Designing a minibinder against a glutaredoxin domain-containing protein

A tryptophan on one of the target's helices offers a broad aromatic face for a binder to lean on. Near it lie a phenylalanine and a leucine, bordered by arginines and a strand that can form hydrogen bonds. The target is a eukaryotic glutaredoxin domain-containing protein, and its partner is a helical minibinder of 78 residues. Every structure and every change in binding described here is a computer prediction, not a measurement.

Target sequence: MLEKSGTLAEDIVWSAINQNSLVLFSKSYCPYCKKTKETLAALGAKPLVFELDLREDGAAIQAFLFRLTRQSTVPNLFIKTKSVGGNDDVQALQRSGELVERLKKVRAIV

Starting binder sequence: SKKRDREFINAVKEVFRKNGQEIDTVIVKYALFRFRGNGEYESFEEALEDVSDIFKKVPGETEKILDQVADIMKKFNQ

Folding the sequences together gives this model.
């Protein structure tokens, strides 16, 4: 039987990034994820967070994120539907001032 | 429609196959999603080039492939 293109993990990721301005795929124990969360919180941003280590489907979600973004690691941040990347990418955007600009543009902060 | 999107995606993938390349269905869907979303791109092929890493592997083939994708866009009125 031919499988349709949609899977539960695919549907979860598509729904999340389509319906939310700021989505962070994360693991609860990850220090880089903590750094990313702290950077966003300092700007007043509140992402929708998926703690992949605390979900039974976490590995499937992470595998789909790799197909979508070519990034196998967390944190994995989306501003609207656009992949930002991991903590290094977030910190680079913060240093340049672009992170604040992009968050305001999608109304993730005031 | 979902059926028309599926046919479009398959046609785009066939362009890549005819040029000796394979592109993931997920990437074509992502490009279509990004193109339709917020007006960031003037064309589907711009979105496809932005979201896919395949063109880094075949830089000499990029213009040819994207021109053929543009022809698919005209056929499907995307």
């Amino acid at each position: 039987m031919l499988e349709k293109s949609g899977t539960l993990a695919e549907d979860i990721v598509w729904s999340a990034i389509n319906q939310n301005s700021l989505v962070l795929f994360s693991k609860s124990y990850c220090p880089y994820c903590k750094k990313t969360k702290e950077t966003l919180a300092a700007l007043g941003a509140k992402p929708l967070v998926f703690e992949l280590d605390l979900r039974e489907d976490g590995a499937a979600i992470q595998a789909f994120l790799f197909r979508l973004t070519r990034q196998s690691t967390v944190p994995n941040l989306f501003i609207k539907t656009k992949s930002v990347g991991g903590n290094d990418d977030v910190q680079a955007l913060q240093r340049s001032g672009e992170l604040v600009e992009r968050l305001k543009k999608v109304r993730a902060i005031v | 429609s979902k059926k028309r999107d599926r046919e479009f995606i398959n046609a785009v993938k066939e362009v890549f196959r005819k040029n000796g390349q394979e592109i993931d269905t997920v990437i074509v869907k992502y490009a279509l999603f990004r193109f339709r979303g917020n007006g960031e791109y003037e064309s589907f092929e711009e979105a496809l080039e932005d979201v896919s890493d395949i063109f880094k592997k075949v830089p000499g083939e990029t213009e040819k492939i994207l021109d053929q994708v543009a022809d698919i866009m005209k056929k499907f009125n995307q």

The binder engages mainly through its second helix, where Val26, Ile27, Tyr30 and Phe33 cover the patch around target Trp14, Phe64 and Leu68. Salt bridges line the edges. Each design mutates the binder and is compared with the running best, initially this starting sequence. Residues belong to the binder unless marked as the target's.

The first design changes isoleucine 72 to valine in helix 4, where the isoleucine has no lasting contact with the target. Computed binding holds level. The valine makes no contact either, and losing a carbon here seems to matter little. The starting sequence remains the running best.

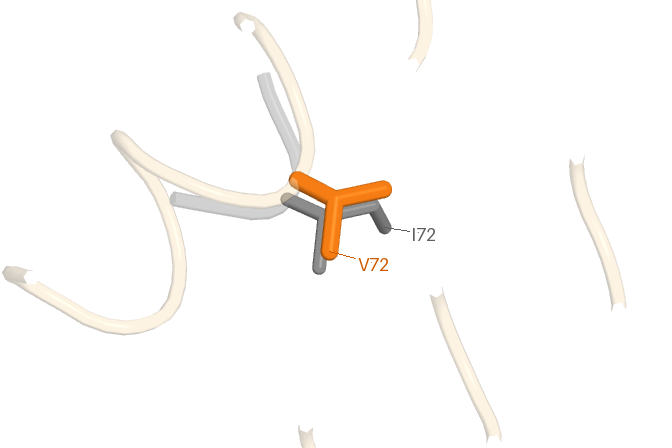
Isoleucine 72 to valine, with the old side chain gray and the new one orange; target residues, blue in close-ups, are too distant to appear here. Here and below, any dashes link polar atoms that lie close in one sampled model; a bond that most other predictions lack is treated as absent in the text.

Also in helix 4 and away from the target, the next mutation is valine 69 to isoleucine. Computed binding goes up sharply, making this the running best. Ile69 stays off the interface, but the binder shifts on the target. Arg34 gains a hydrogen bond to target Thr81, Asp50 pairs with target Lys82, and Lys57 settles against target Arg70. Meanwhile Ile27 leaves target Leu68, and Lys29 and Glu40 lose their salt bridges to target Glu10 and Lys82. The larger side chain may act by adjusting how the binder's helices fit together.

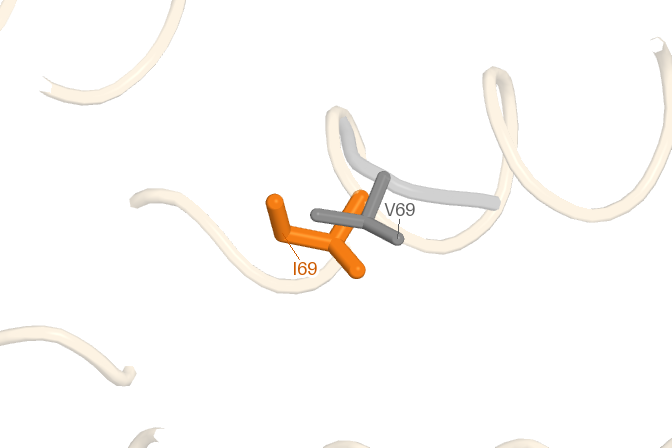
Valine 69 to isoleucine, with the old binder superimposed on the new pose.

In helix 1, alanine 11 to serine adds a hydroxyl to a residue with no stable target contact. Computed binding goes down steeply, and the mutation is dropped. Ser11 does not engage the target, yet the binder shifts again and the contact changes just described reverse. Its placement appears sensitive to small changes outside the interface.

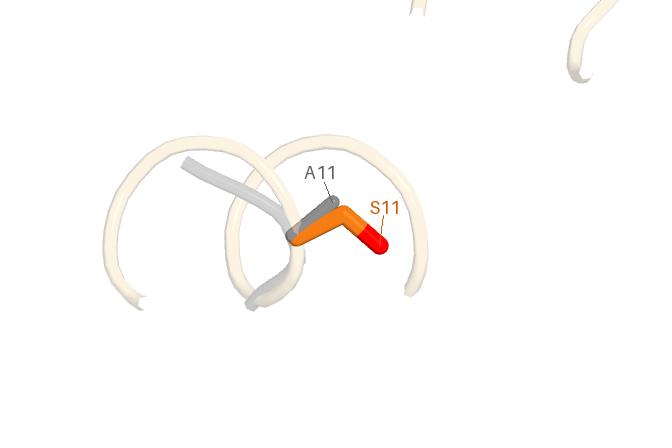
Alanine 11 to serine, with the old binder overlaid on the new pose.

The next design combines glutamate 61 to alanine, in a loop, with isoleucine 72 to valine. Neither old residue holds on to the target. Computed binding goes up, and both mutations enter the running best. The new contacts arise elsewhere: Ile27 returns to target Leu68, and Tyr30 rests against target Ser83. Val72 was neutral earlier, but in a different background, so the gain cannot be assigned to Ala61 alone.

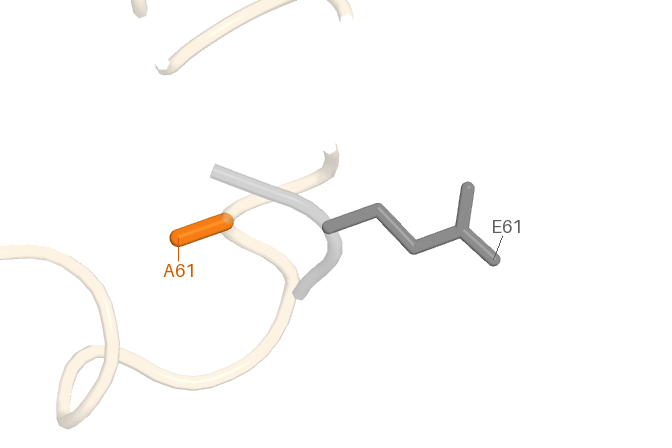
Glutamate 61 to alanine, with no target residue in range.

Glutamate 40 to serine shortens a loop residue that only grazes target Lys80. Computed binding goes down, so Glu40 stays. Serine makes no lasting contact. A negative charge near the target's lysines may be useful even without a persistent salt bridge.

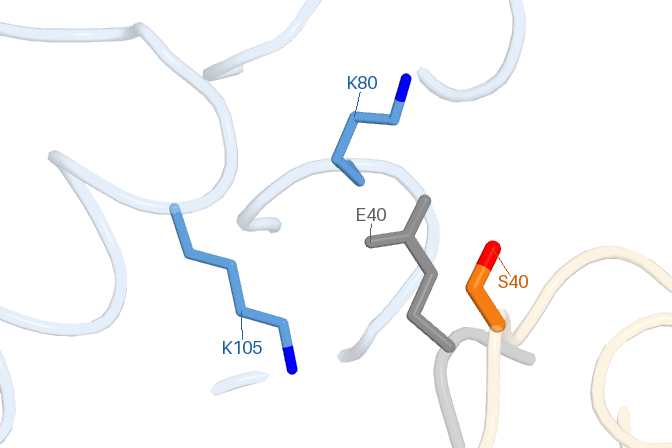
Glutamate 40 to serine, near target Lys80 and Lys105.

Three residues without regular target contacts change together: phenylalanine 35 to tryptophan and arginine 36 to lysine in helix 2, and glutamate 63 to lysine in helix 4. With this set, computed binding goes down, and none is kept. The replacements remain off the interface, while Ile27, Tyr30 and Pro59 lose their packing against target Leu68, Ser83 and Arg70, respectively. The effect looks indirect, and its source cannot be singled out.

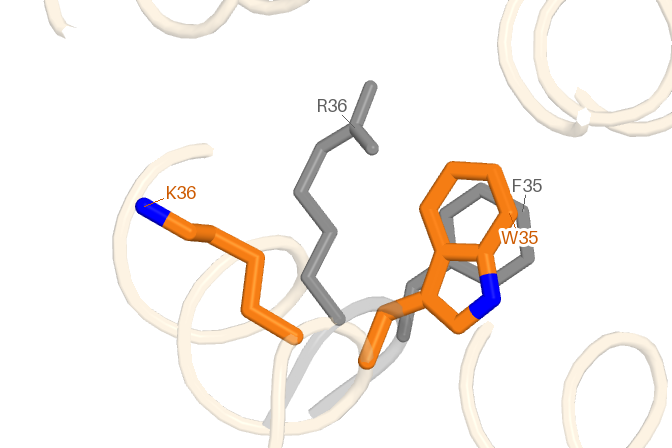
Phenylalanine 35 to tryptophan and arginine 36 to lysine.

Aspartate 24 to glutamate comes paired with phenylalanine 33 to leucine. Asp24, in the loop before helix 2, forms a salt bridge with target Arg67, and Phe33 lies against target Trp14, Asn18 and Thr81. Computed binding goes down a long way, and the running best stands. Both replacements keep those partners, but Val26 loses target Arg67 and Leu68, and Ile27 loses target Arg70. A longer acid, a missing aromatic ring or both may seat the helix less snugly.

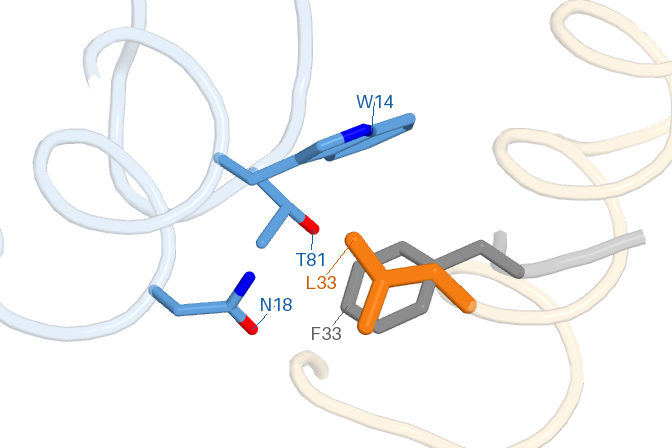
Phenylalanine 33 to leucine, beside target Trp14, Asn18 and Thr81.

Another design changes phenylalanine 33 to proline along with valine 26 to alanine. Val26 nestles among target Phe64, Arg67 and Leu68. Computed binding goes down, and the pair is discarded. Ala26 retains only target Phe64, and Pro33 only target Thr81. Their neighbors rearrange, with Lys29 reaching target Trp14 and Tyr30 reaching target Ile17 and Phe78, while Ile27 loses contacts. The smaller side chains probably bury less hydrophobic surface, and proline may also strain the helix.

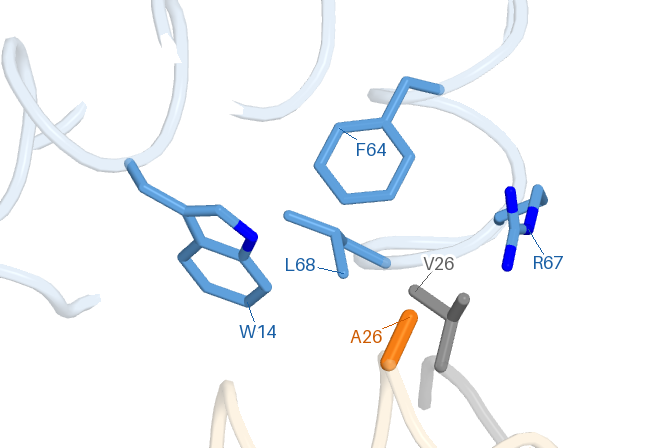
Valine 26 to alanine, among target Trp14, Phe64, Arg67 and Leu68.

Alanine 11 to serine now returns, accompanied by isoleucine 23 to valine in the loop and threonine 25 to glutamate in helix 2. None of the old residues contacts the target consistently. Computed binding goes up, and all three join the running best. They too stay off the interface, though Asp24 now lies against target Arg67 and Ile27 lets go of target Arg70. These contacts do not clearly explain the gain. A mutation that was costly alone can evidently be carried in a different sequence context.

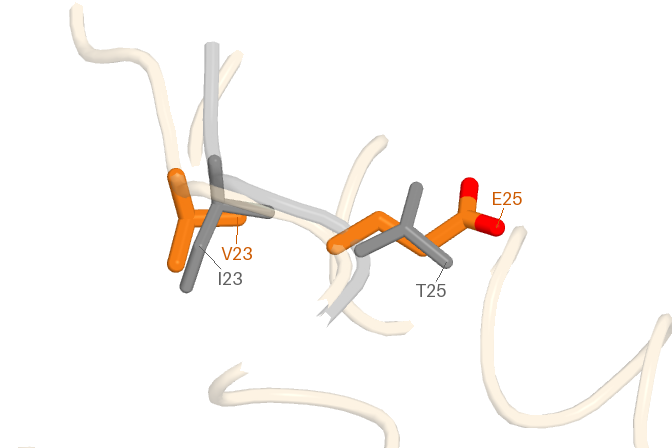
Threonine 25 to glutamate and isoleucine 23 to valine.

Next come tyrosine 30 to phenylalanine, arginine 36 to isoleucine and lysine 57 to asparagine. Tyr30 presses on target Trp14, Leu68 and Ser83 and hydrogen bonds to the backbone of target Thr81 and Ser83. Lys57, in helix 3, rests on target Arg70, while Arg36 has no partner on the target. Computed binding goes down heavily, leaving the running best in place. Phe30 keeps target Trp14 and Leu68 but lacks the hydroxyl for those hydrogen bonds, and Asn57 scarcely reaches target Arg70. Either loss could matter, as could the change at position 36.

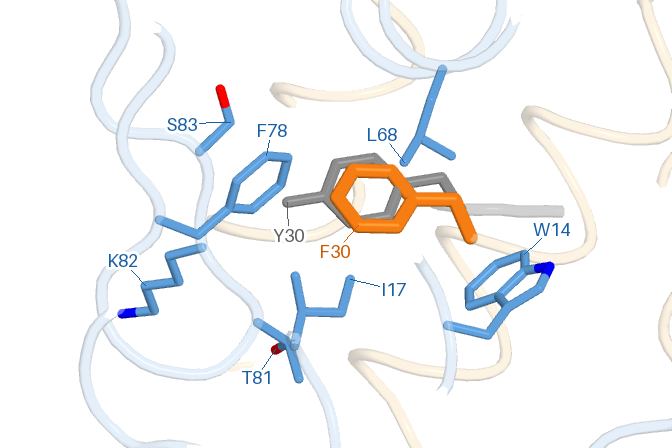
Tyrosine 30 to phenylalanine, with target residues including Trp14, Leu68, Thr81 and Ser83.

Arginine 36 to proline alters that noncontacting helix 2 position alone. Computed binding goes down sharply, and the arginine is retained. Pro36 makes no target contact, but Asp24 and Tyr30 lose their packing against target Arg67 and Ser83. Proline cannot donate a backbone hydrogen bond, so it plausibly distorts the helix that carries most of the interface.

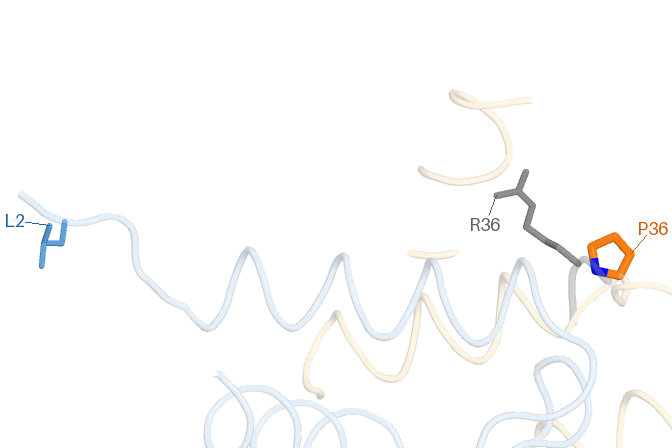
Arginine 36 to proline, with target Leu2.

Lysine 57 to leucine puts a branched hydrocarbon where the lysine lies along target Arg70. Computed binding goes down by a wide margin, and the design is set aside. Leu57 has no stable contact, and Arg34 loses its hydrogen bond to target Thr81. The early salt bridges of Lys29 and Glu40 reappear, suggesting that Lys57 helps hold the arrangement that arrived with Ile69.

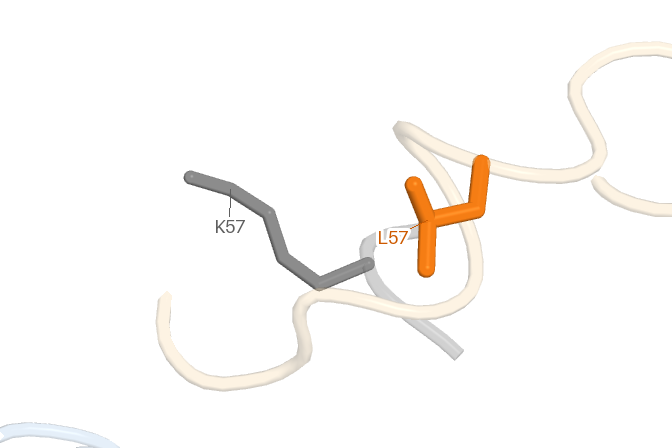
Lysine 57 to leucine, with the old binder aligned to the new pose.

Lysine 29 to arginine is tried with glutamate 42 to arginine. Lys29, in helix 2, brushes target Leu2 and Glu3, and Glu42 sits in a loop off the interface. Computed binding is essentially unchanged, so neither is adopted. Arg29 leans on target Leu2 and hydrogen bonds to the backbone of target Glu3, while Arg42 finds no partner. Added contacts with a possibly mobile chain end may be worth little.

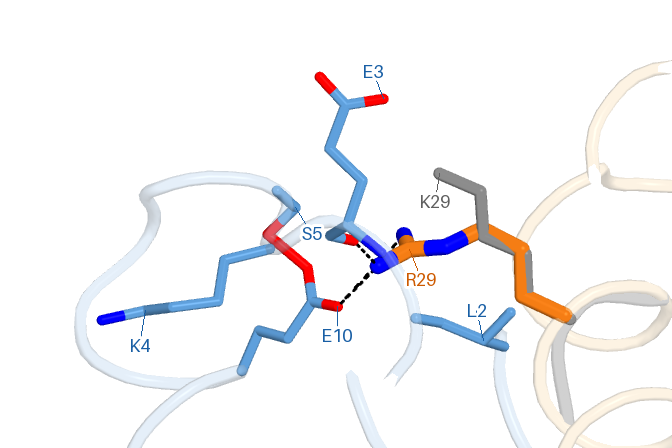
Lysine 29 to arginine, near target residues including Leu2, Glu3 and Glu10.

Lysine 57 to glutamine revisits the contact with target Arg70. Computed binding goes down, though less than with leucine, and Lys57 stays. Glutamine preserves the contact, which may explain the milder loss. Lysine's extra reach or charge seems to add something that the contacts do not reveal.

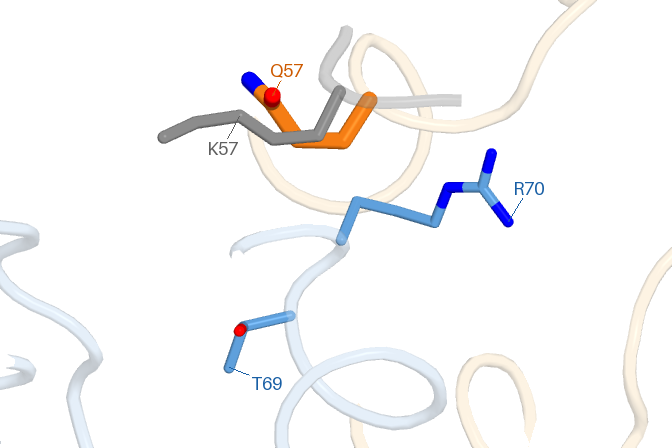
Lysine 57 to glutamine, beside target Thr69 and Arg70.

Valine 26 to methionine and isoleucine 27 to leucine reshape the start of helix 2. Val26 touches target Phe64, Arg67 and Leu68, and Ile27 touches target Leu68 and Thr69. Here computed binding goes down greatly, and both are dropped. Met26 keeps the same partners, but Leu27 only skims the surface, and Pro59 parts from target Arg70. Both replacements are hydrophobic, so side-chain shape probably matters in this patch.

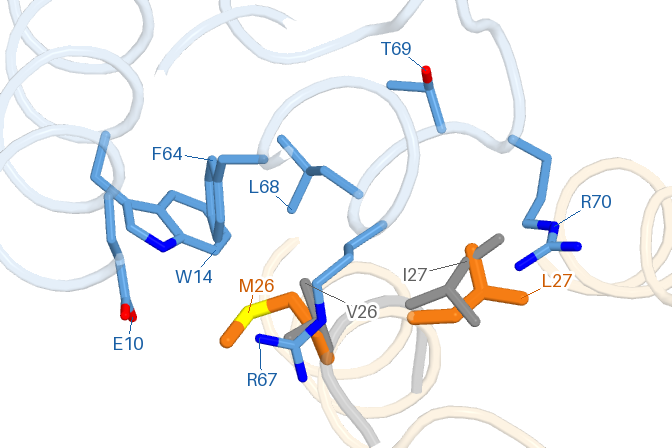
Valine 26 to methionine and isoleucine 27 to leucine, facing target residues including Phe64, Arg67, Leu68 and Thr69.

Aspartate 5 to glutamate lengthens a helix 1 residue in glancing contact with target Leu2. Computed binding stays about where it was, as does the running best. Glu5 keeps the charge and gives up the faint contact, which apparently contributes little.

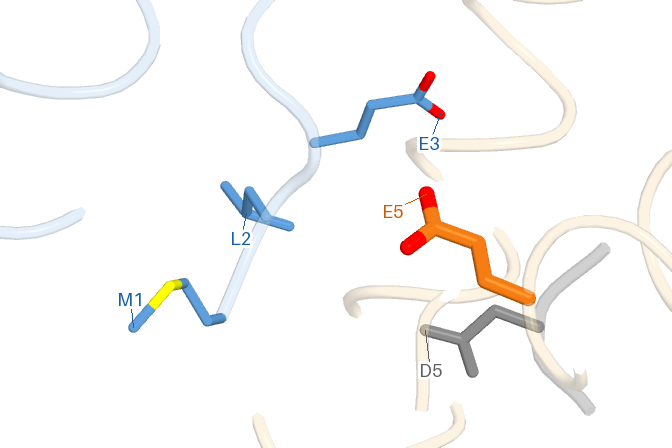
Aspartate 5 to glutamate, near target Met1, Leu2 and Glu3.

Another design joins arginine 6 to tyrosine, phenylalanine 33 to valine and arginine 34 to glutamine. Arg6, in helix 1, forms a salt bridge with target Glu3, and Phe33 covers target Leu2, Trp14, Asn18 and Thr81. Arg34 hydrogen bonds to target Thr81 but lies against target Lys82, a like charge. Computed binding goes down, and the set is not kept. Tyr6 hardly meets target Glu3, and Val33 holds only target Trp14 and Thr81. Gln34 still hydrogen bonds to target Thr81, so the lost salt bridge and packing may outweigh any relief from repulsion.

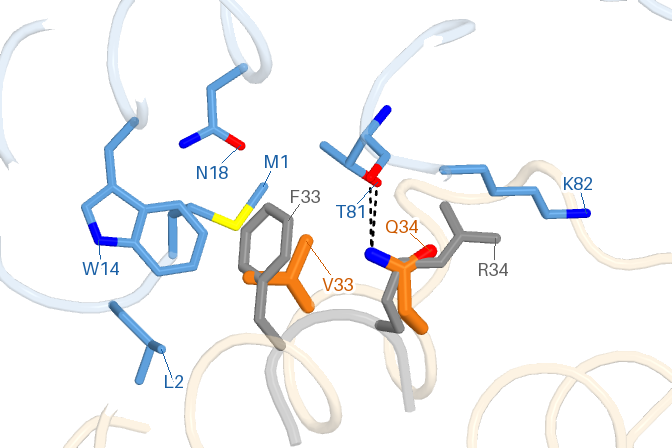
Phenylalanine 33 to valine and arginine 34 to glutamine, with target residues including Trp14, Asn18, Thr81 and Lys82.

Tyrosine 30 to leucine is combined with valine 58 to leucine. Tyr30 links the target's hydrophobic patch to its backbone at Thr81 and Ser83, while the binder's Val58, in a loop, lightly touches target Arg70. Computed binding goes down steeply, and the running best is unchanged. The binder cannot be placed reliably, so no new contacts can be read. Losing the tyrosine's ring and hydroxyl is a likely cause, although Leu58 may contribute.

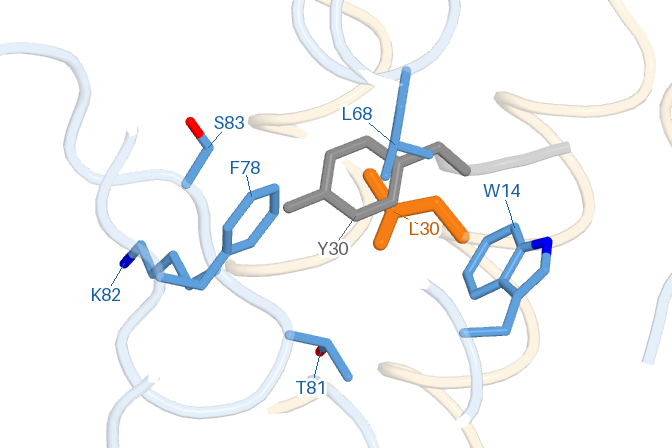
Tyrosine 30 to leucine, with target residues including Trp14, Leu68, Thr81 and Ser83.

The best design overall carries Ser11, Val23, Glu25, Ala61, Ile69 and Val72. Its computed binding is far above that of the starting sequence, and its interface is predicted with confidence.

Final binder sequence: SKKRDREFINSVKEVFRKNGQEVDEVIVKYALFRFRGNGEYESFEEALEDVSDIFKKVPGATEKILDQIADVMKKFNQ

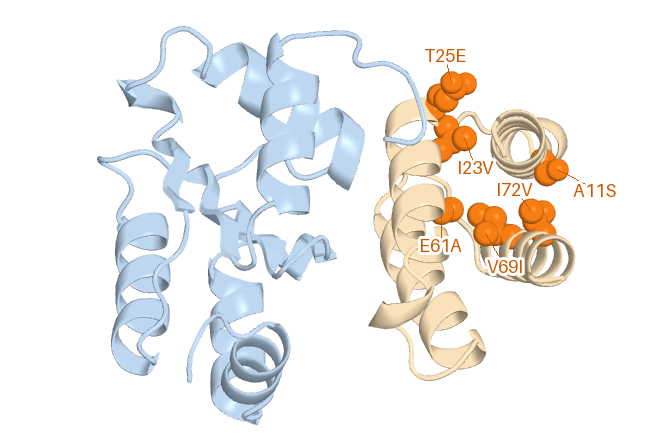
The whole final complex, with the target pale blue, the binder pale orange and side chains that differ from the start as orange spheres.

The predictions favor an intact helix laid across target Trp14, Phe64 and Leu68. It carries the beta-branched Val26 and Ile27, an aromatic Phe33, and a Tyr30 whose hydroxyl reaches the backbone of target Thr81 and Ser83. These preferences are inferred from designs with several mutations at once. Around the rim, the favored design pairs Asp24 with target Arg67, Asp50 with target Lys82 and Arg6 with target Glu3, while Arg34 hydrogen bonds to target Thr81. Single mutations support keeping the long Lys57 beside target Arg70 and the acidic Glu40 near target Lys80.

The predictions disfavor proline in helix 2, and shrinking or reshaping its central side chains. Every gain in computed binding comes from positions without lasting target contact, most clearly Ile69. Against this target, they favor preserving the contact residues and making modest changes to the scaffold that positions them.